Interviewer: The target is the TY-Chap C-terminal domain-containing protein from Actinomycetes: MTLRRDQIEWACADSTALIELVGFGMDEVVELRELAEHEWDRGNAEIAQHLEQEASAWGHTVRLLRAALAAAGIEEHTGRHRRAS

The starting nanobody, numbered sequentially, is: QVQLQESGGGSVQAGGSLKLSCAASGRTLSDYGVGWFRQAPGQDREFVATILSAGFTFYADSVKGRFTISRDNAKNTGYLQMNSLKPEDTAVYYCAAGERPSRRNPGVYDYWGQGTQVTVSS

The two are predicted to dock like this:
Amino acid sequence: MTLRRDQIEWACADSTALIELVGFGMDEVVELRELAEHEWDRGNAEIAQHLEQEASAWGHTVRLLRAALAAAGIEEHTGRHRRAS
Amino acid sequence: QVQLQESGGGSVQAGGSLKLSCAASGRTLSDYGVGWFRQAPGQDREFVATILSAGFTFYADSVKGRFTISRDNAKNTGYLQMNSLKPEDTAVYYCAAGERPSRRNPGVYDYWGQGTQVTVSS
């Protein structure tokens, strides 16, 4: 479950939204792959495969969003969360 | 710091509606994603919905089509409209705020409310 077409089109019209969605999607990929590894370790191959498929779908969405950033000439900020102190 | 306070919980019959509010103070909520989680007795905390800073929304499958998350940055408040409520929705509902919201990992949210009880009678 990734983004609908209208959400992608919205993001492509707003560079701040693109940056936020790239970060969100990258986190989804990481978290889904971690869950899949857990399910593989438990012997739940079917569940693990579905999680990997969702992670791959997010990976494709992120690549689309990054291509939109590159076409707009926007440098991506993907790293640093600041915790409130 | 951000302080979050939920309100709007209560008791309702199945099929009813409630709207939860999550009022923030201390700092503007506009730079944070807002999440709603719920926890029933004897169960782990479960993701319900999140709204990103840019306004994108994501929902748990169990609530899609029935719940709507929104935010009003001018009032520094997030909302969860809950329609077509079922007894299975009975839980303490928590709002949370974080710069990097997640559908699965409550640990990424920096700020949490104290929770509001929602009880749905059959």

Designer: All structures and binding effects here come from computation rather than measurement.

Interviewer: What does R27L+L52N+Y111F do to the nanobody?

Designer: It is predicted to impair binding severely, so the start remains the working design. The binder's Leu52, in CDR2, originally rests against target Glu20 and Phe24, while its Arg27 and Tyr111 make no lasting contact. The mutant has no reliable docked position. Losing a hydrophobic contact at 52 is a plausible cause, but the changes are not separated.

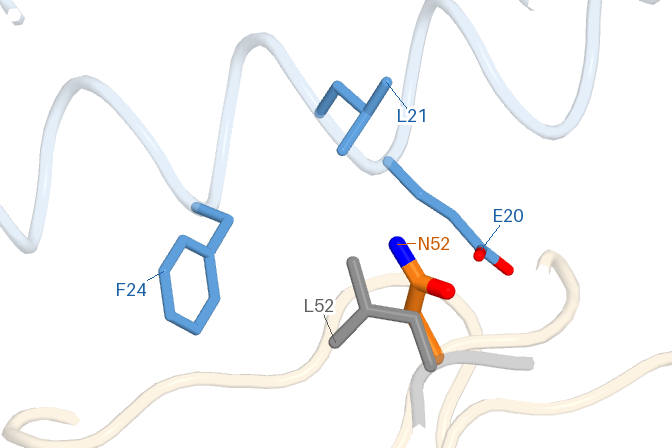
L52N beside target Glu20, Leu21 and Phe24, with the old side chain gray, the new one orange and target residues blue. Each close-up shows one of several predicted models, with close polar atoms joined by dashes; the text goes by what most predictions agree on, which may be fewer bonds.

Interviewer: And R103K, in CDR3?

Designer: Predicted binding is about the same, and Arg103 stays. The arginine lies against target Phe24 and Glu28 and forms salt bridges with Glu28 and Glu54. Lysine keeps the packing without the bridges. Its positive charge may still suit this acidic patch.

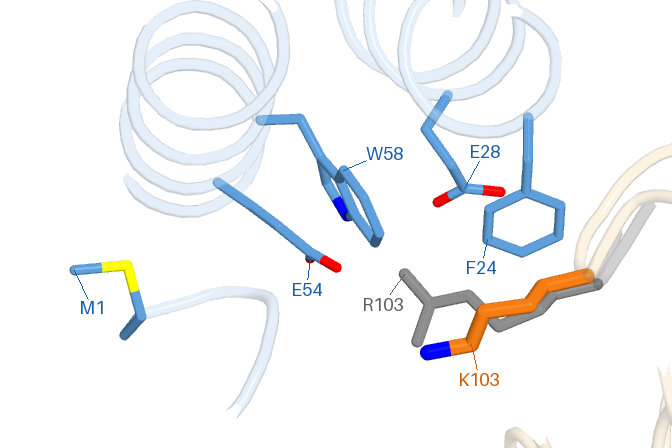
R103K with target Phe24, Glu28, Glu54 and Trp58.

Interviewer: How does Y111L fare?

Designer: It makes no real difference in silico and is not kept. Neither tyrosine nor leucine at this CDR3 position touches the target consistently.

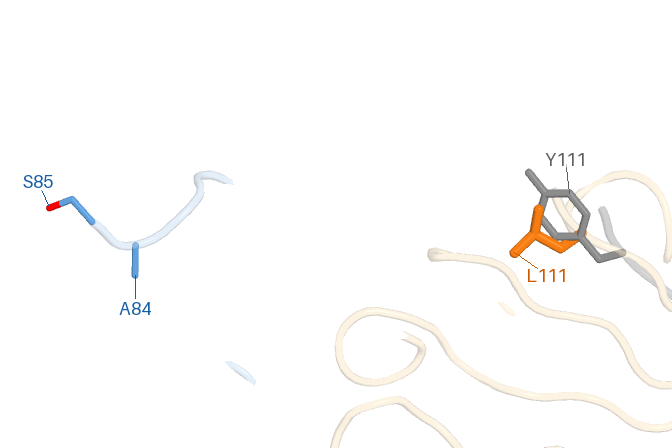
Y111L with target Ala84 and Ser85.

Interviewer: What about R104L?

Designer: This mutant outperforms the start in silico and becomes the working design. Arg104 in CDR3 bridges to target Glu28 and Glu54 and touches Leu32. Leucine gives up those salt bridges and nestles against Glu31, Leu32 and Leu35. The target's leucines probably favor a hydrophobic partner, and the binder's Arg103 already pairs with Glu28 and Glu54.

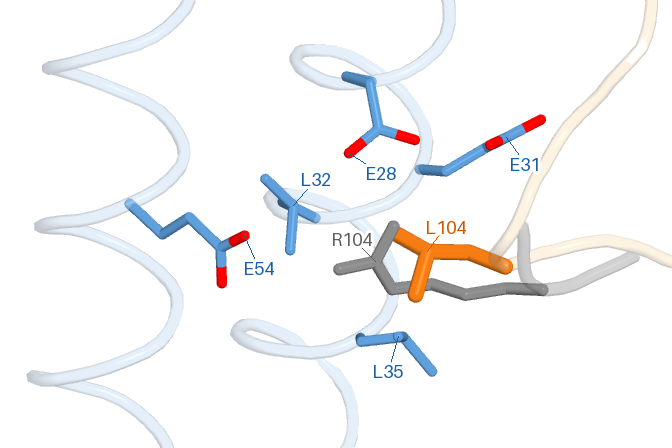
R104L with target Glu28, Glu31, Leu32, Leu35 and Glu54.

Interviewer: What happens with A54L?

Designer: The change is predicted to impair binding, so alanine stays. Ala54 in CDR2 sits against target Ala17 and makes a backbone hydrogen bond to Glu20. Leucine preserves both and adds packing on Thr16 and Glu20. The contacts don't explain the loss, though a bulky side chain may fit awkwardly against this helix.

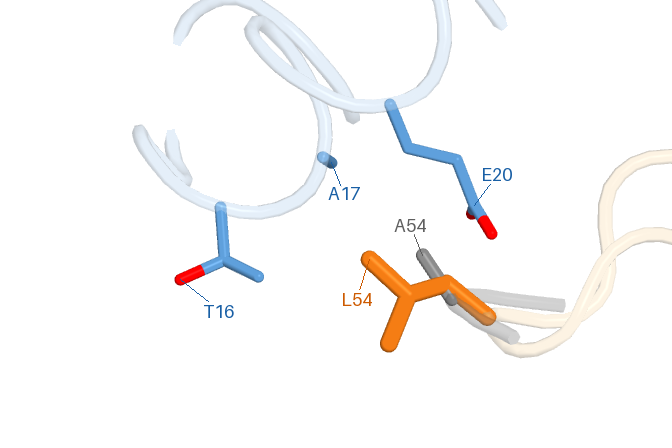
A54L with target Thr16, Ala17 and Glu20.

Interviewer: And R103Q?

Designer: It underperforms the working design in silico and is dropped. Glutamine lies against target Phe24 and Glu28 but cannot make arginine's salt bridges to Glu28 and Glu54. Lysine also lacked them yet held level, which suggests that positive charge matters here, although lysine was tried with Arg104 still present.

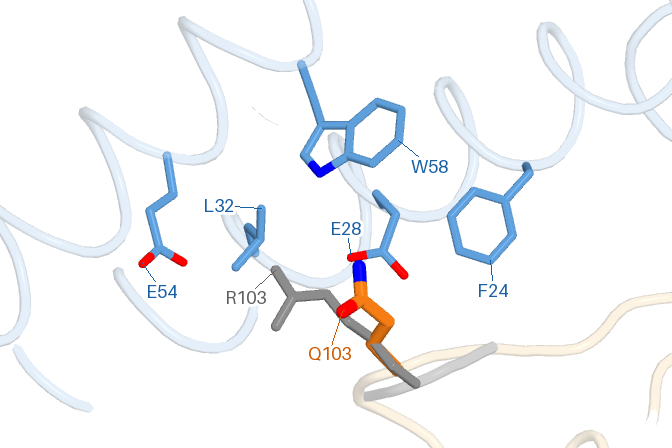
R103Q with target Phe24, Glu28 and Glu54.

Interviewer: What comes of L52D?

Designer: A large impairment of binding is predicted, and Leu52 stays. The mutant finds no dependable placement on the target. Aspartate replaces the hydrophobic surface facing target Phe24 and would put a negative charge near Glu20, both likely to be costly.

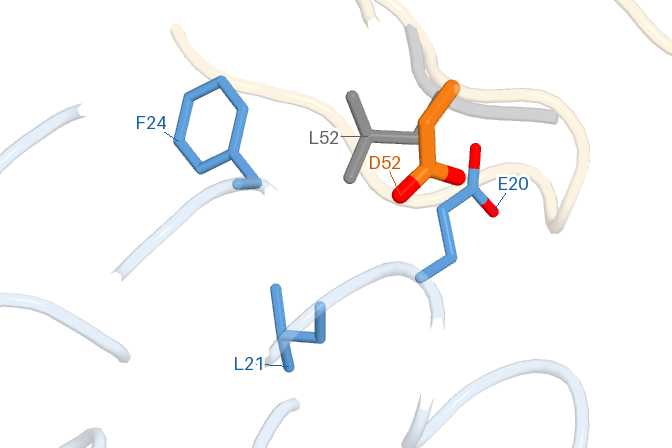
L52D laid onto the earlier design's pose, with target Glu20, Leu21 and Phe24.

Interviewer: How about S102H?

Designer: In silico it underperforms by a wide margin, so serine remains. Ser102 in CDR3 hydrogen-bonds to target Glu31. Histidine instead bonds to the backbone of Asp27 and presses against Asp27, Glu28 and Glu31, while the binder's Arg103 gains a backbone hydrogen bond to Glu28. The added contacts don't account for the drop; perhaps the ring crowds the loop.

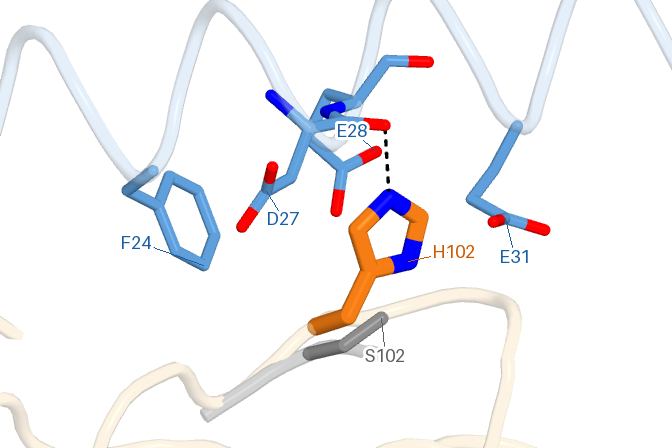
S102H with target Asp27, Glu28 and Glu31.

Interviewer: What does N105P do?

Designer: It is predicted to impair binding sharply and is set aside. Asn105 only grazes target Glu31, and proline makes no lasting contact. The binder's Arg103 again gains a backbone hydrogen bond to Glu28. So faint a lost contact hardly explains the result, but proline restricts the backbone and may distort CDR3.

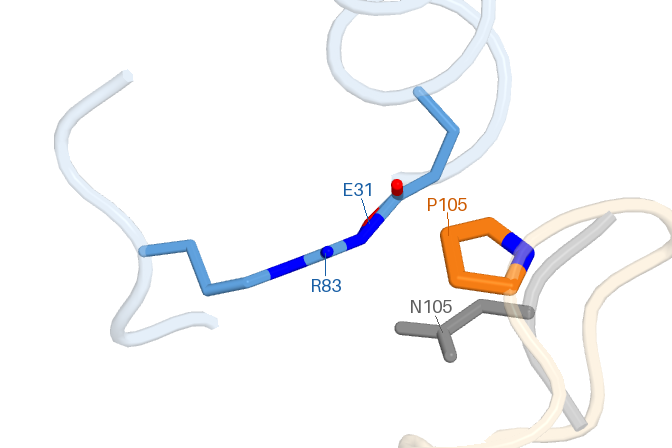
N105P with target Glu31 and Arg83.

Interviewer: And L52V?

Designer: The mutant heavily underperforms in silico, so leucine stays. Valine touches the same target residues, Glu20 and Phe24, leaving no obvious explanation in the contacts. Together with the asparagine and aspartate mutants, it suggests that this spot needs leucine's reach and shape as well as its hydrophobicity.

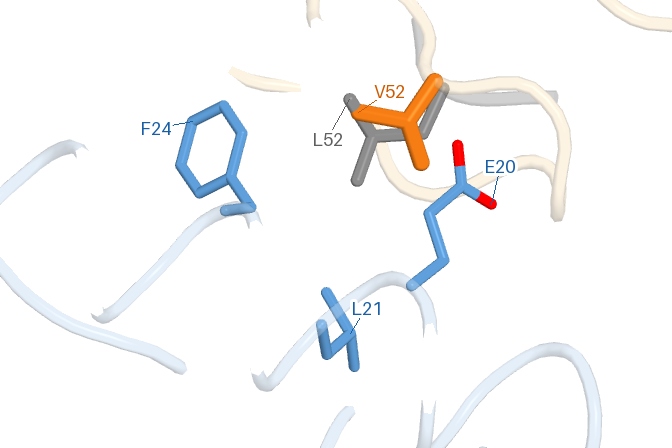
L52V with target Glu20, Leu21 and Phe24.

Interviewer: What is the effect of R100K?

Designer: It is predicted to impair binding and is not carried forward. Arg100 in CDR3 forms a salt bridge with target Asp27, which lysine only brushes. The charge is unchanged, so arginine's longer reach and broad guanidinium group probably matter.

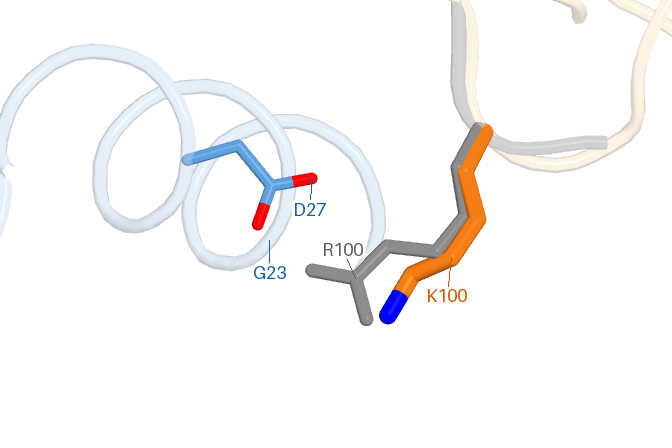
R100K with target Gly23 and Asp27.

Interviewer: How does S53I do?

Designer: This change is predicted to improve binding, and it joins R104L in the working design. Ser53 in CDR2 makes a backbone hydrogen bond to target Glu20. Isoleucine retains it and also packs against that glutamate. Covering the nonpolar stem of a charged side chain may be what helps.

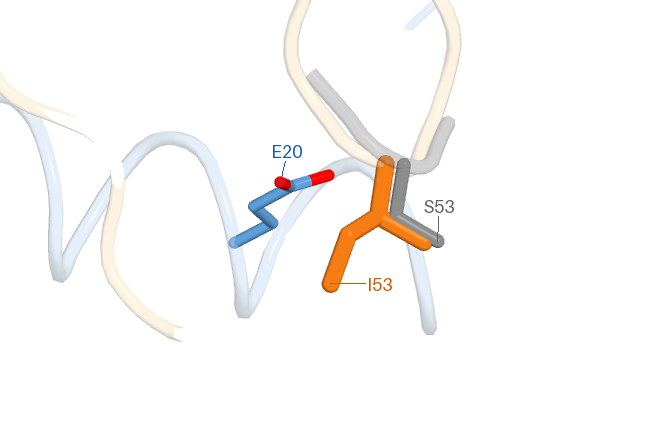
S53I with target Glu20.

Interviewer: What about G55H+T57P+R103S?

Designer: The combination underperforms in silico, leaving the working design as it is. In CDR2, Gly55 skims target Trp10, whereas histidine makes no consistent contact. Position 57 just grazes Gln7 as either threonine or proline. Ser103 hydrogen-bonds to Glu28 but loses the salt bridges to Glu28 and Glu54. That fits a preference for positive charge, though the other changes could contribute.

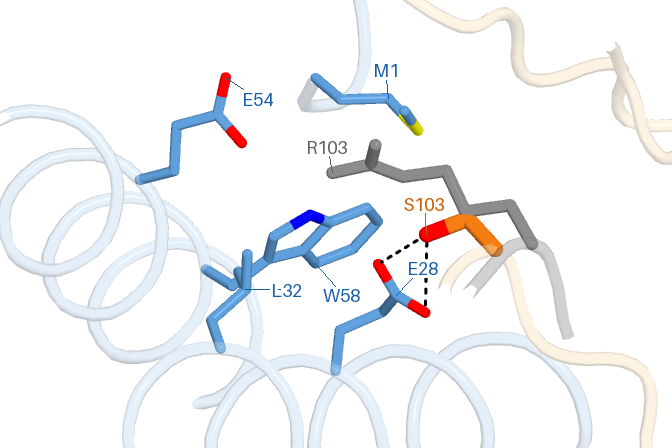
R103S with target Glu28, Leu32, Glu54 and Trp58.

Interviewer: And F58Y?

Designer: The prediction is that it impairs binding, so phenylalanine stays. The binder's Phe58, in CDR2, lies against target Leu3, Phe24 and Trp58. Tyrosine keeps the aromatic partners but loses Leu3, while the binder's Thr50 picks up Phe24. The hydroxyl may sit poorly in this hydrophobic patch.

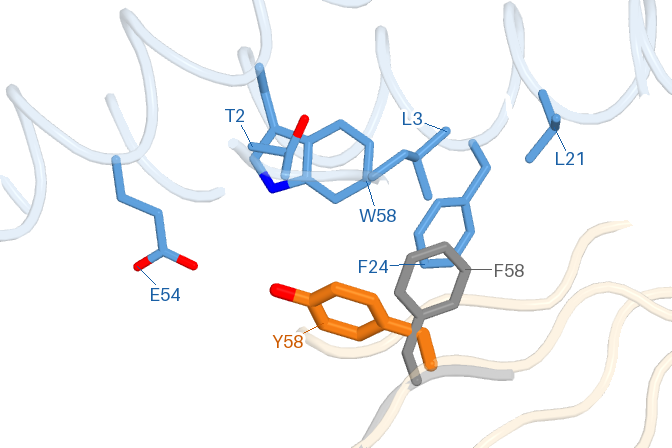
F58Y with target Leu3, Leu21, Phe24 and Trp58.

Interviewer: What happens with F56D+S102R+R103V?

Designer: It falls far short in silico, underperforming the working design, and is discarded. Phe56 in CDR2 normally covers target Gln7, Trp10, Ala11, Ala17 and Leu21. Ser102 bonds to Glu31, and Arg103 bridges to Glu28 and Glu54. With all of them replaced, no convincing complex emerges. A charge on a largely nonpolar patch, bulk at 102 and lost charge at 103 could each be responsible.

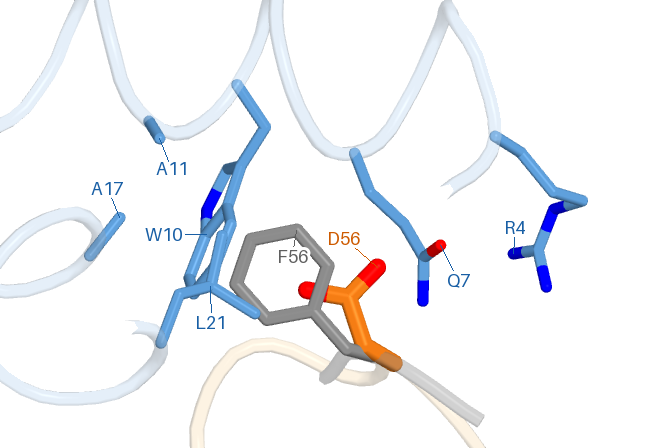
F56D with target Gln7, Trp10, Ala11, Ala17 and Leu21.

Interviewer: And T28A+F56M+P106E?

Designer: This mutant outperforms the working design in silico and takes its place. Binder positions 28, in CDR1, and 106, in CDR3, have no lasting target contact before or after. Met56 keeps target Gln7, Trp10 and Leu21 but lets go of Ala11 and Ala17. The binder's Thr57 gains a backbone hydrogen bond to Gln7, and its Asn105 bonds to Glu31 as Ser102 ceases to. Its Phe58 loses target Trp58. The loops may settle differently, but no single change can be credited.

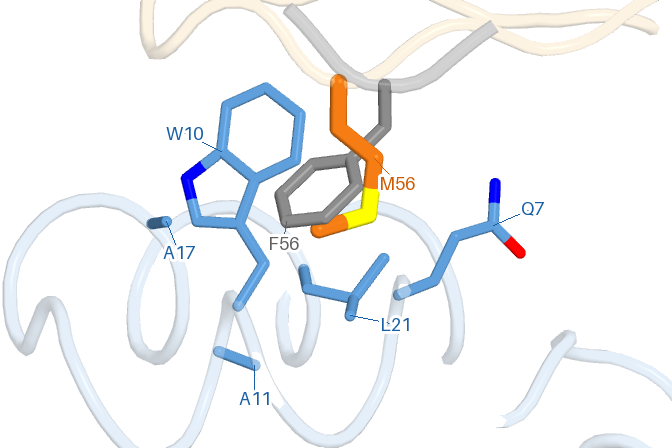
F56M with target Gln7, Trp10, Ala11, Ala17 and Leu21.

Interviewer: Which design is best overall?

Designer: That one, carrying T28A+S53I+F56M+R104L+P106E. It greatly outperforms the start in silico, and its interface is predicted with confidence.

Its sequence is: QVQLQESGGGSVQAGGSLKLSCAASGRALSDYGVGWFRQAPGQDREFVATILIAGMTFYADSVKGRFTISRDNAKNTGYLQMNSLKPEDTAVYYCAAGERPSRLNEGVYDYWGQGTQVTVSS

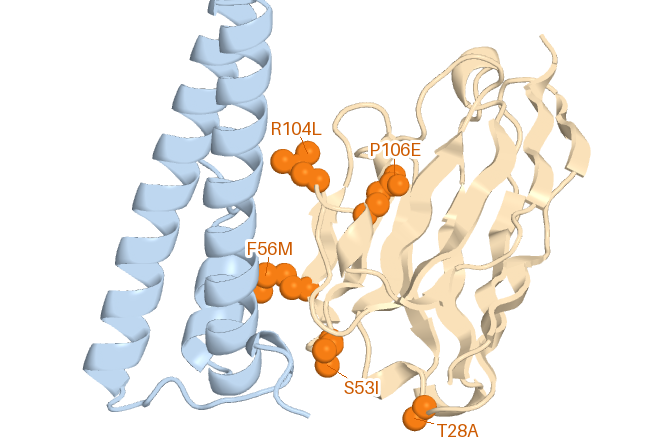
The final complex, with the target pale blue, the binder pale orange and side chains that differ from the start as orange spheres.

Interviewer: What does this target want from a binder?

Designer: The predictions favor a mostly hydrophobic CDR2 against the target's helical surface. That means Leu52 on Glu20 and Phe24, Ile53 on Glu20, and a small Ala54 by Ala17, with backbone hydrogen bonds from 53 and 54 to Glu20. Methionine or phenylalanine at 56 covers Gln7, Trp10 and Leu21, Thr57 bonds to Gln7, and Phe58 meets Leu3, Leu21 and Phe24.

In CDR3 they favor Arg100 for target Asp27, a positive side chain at 103 for Glu28 and Glu54, and leucine at 104 for Leu32 and Leu35. A small Ser102 and a polar Asn105 suit the area around Glu31.

They disfavor shorter or charged replacements at 52, bulk at 54 or 102, tyrosine at 58, lysine at 100, a neutral residue at 103 and proline at 105. Added contacts alone are a poor guide to predicted binding, which seems to depend on matching each patch in both shape and chemistry.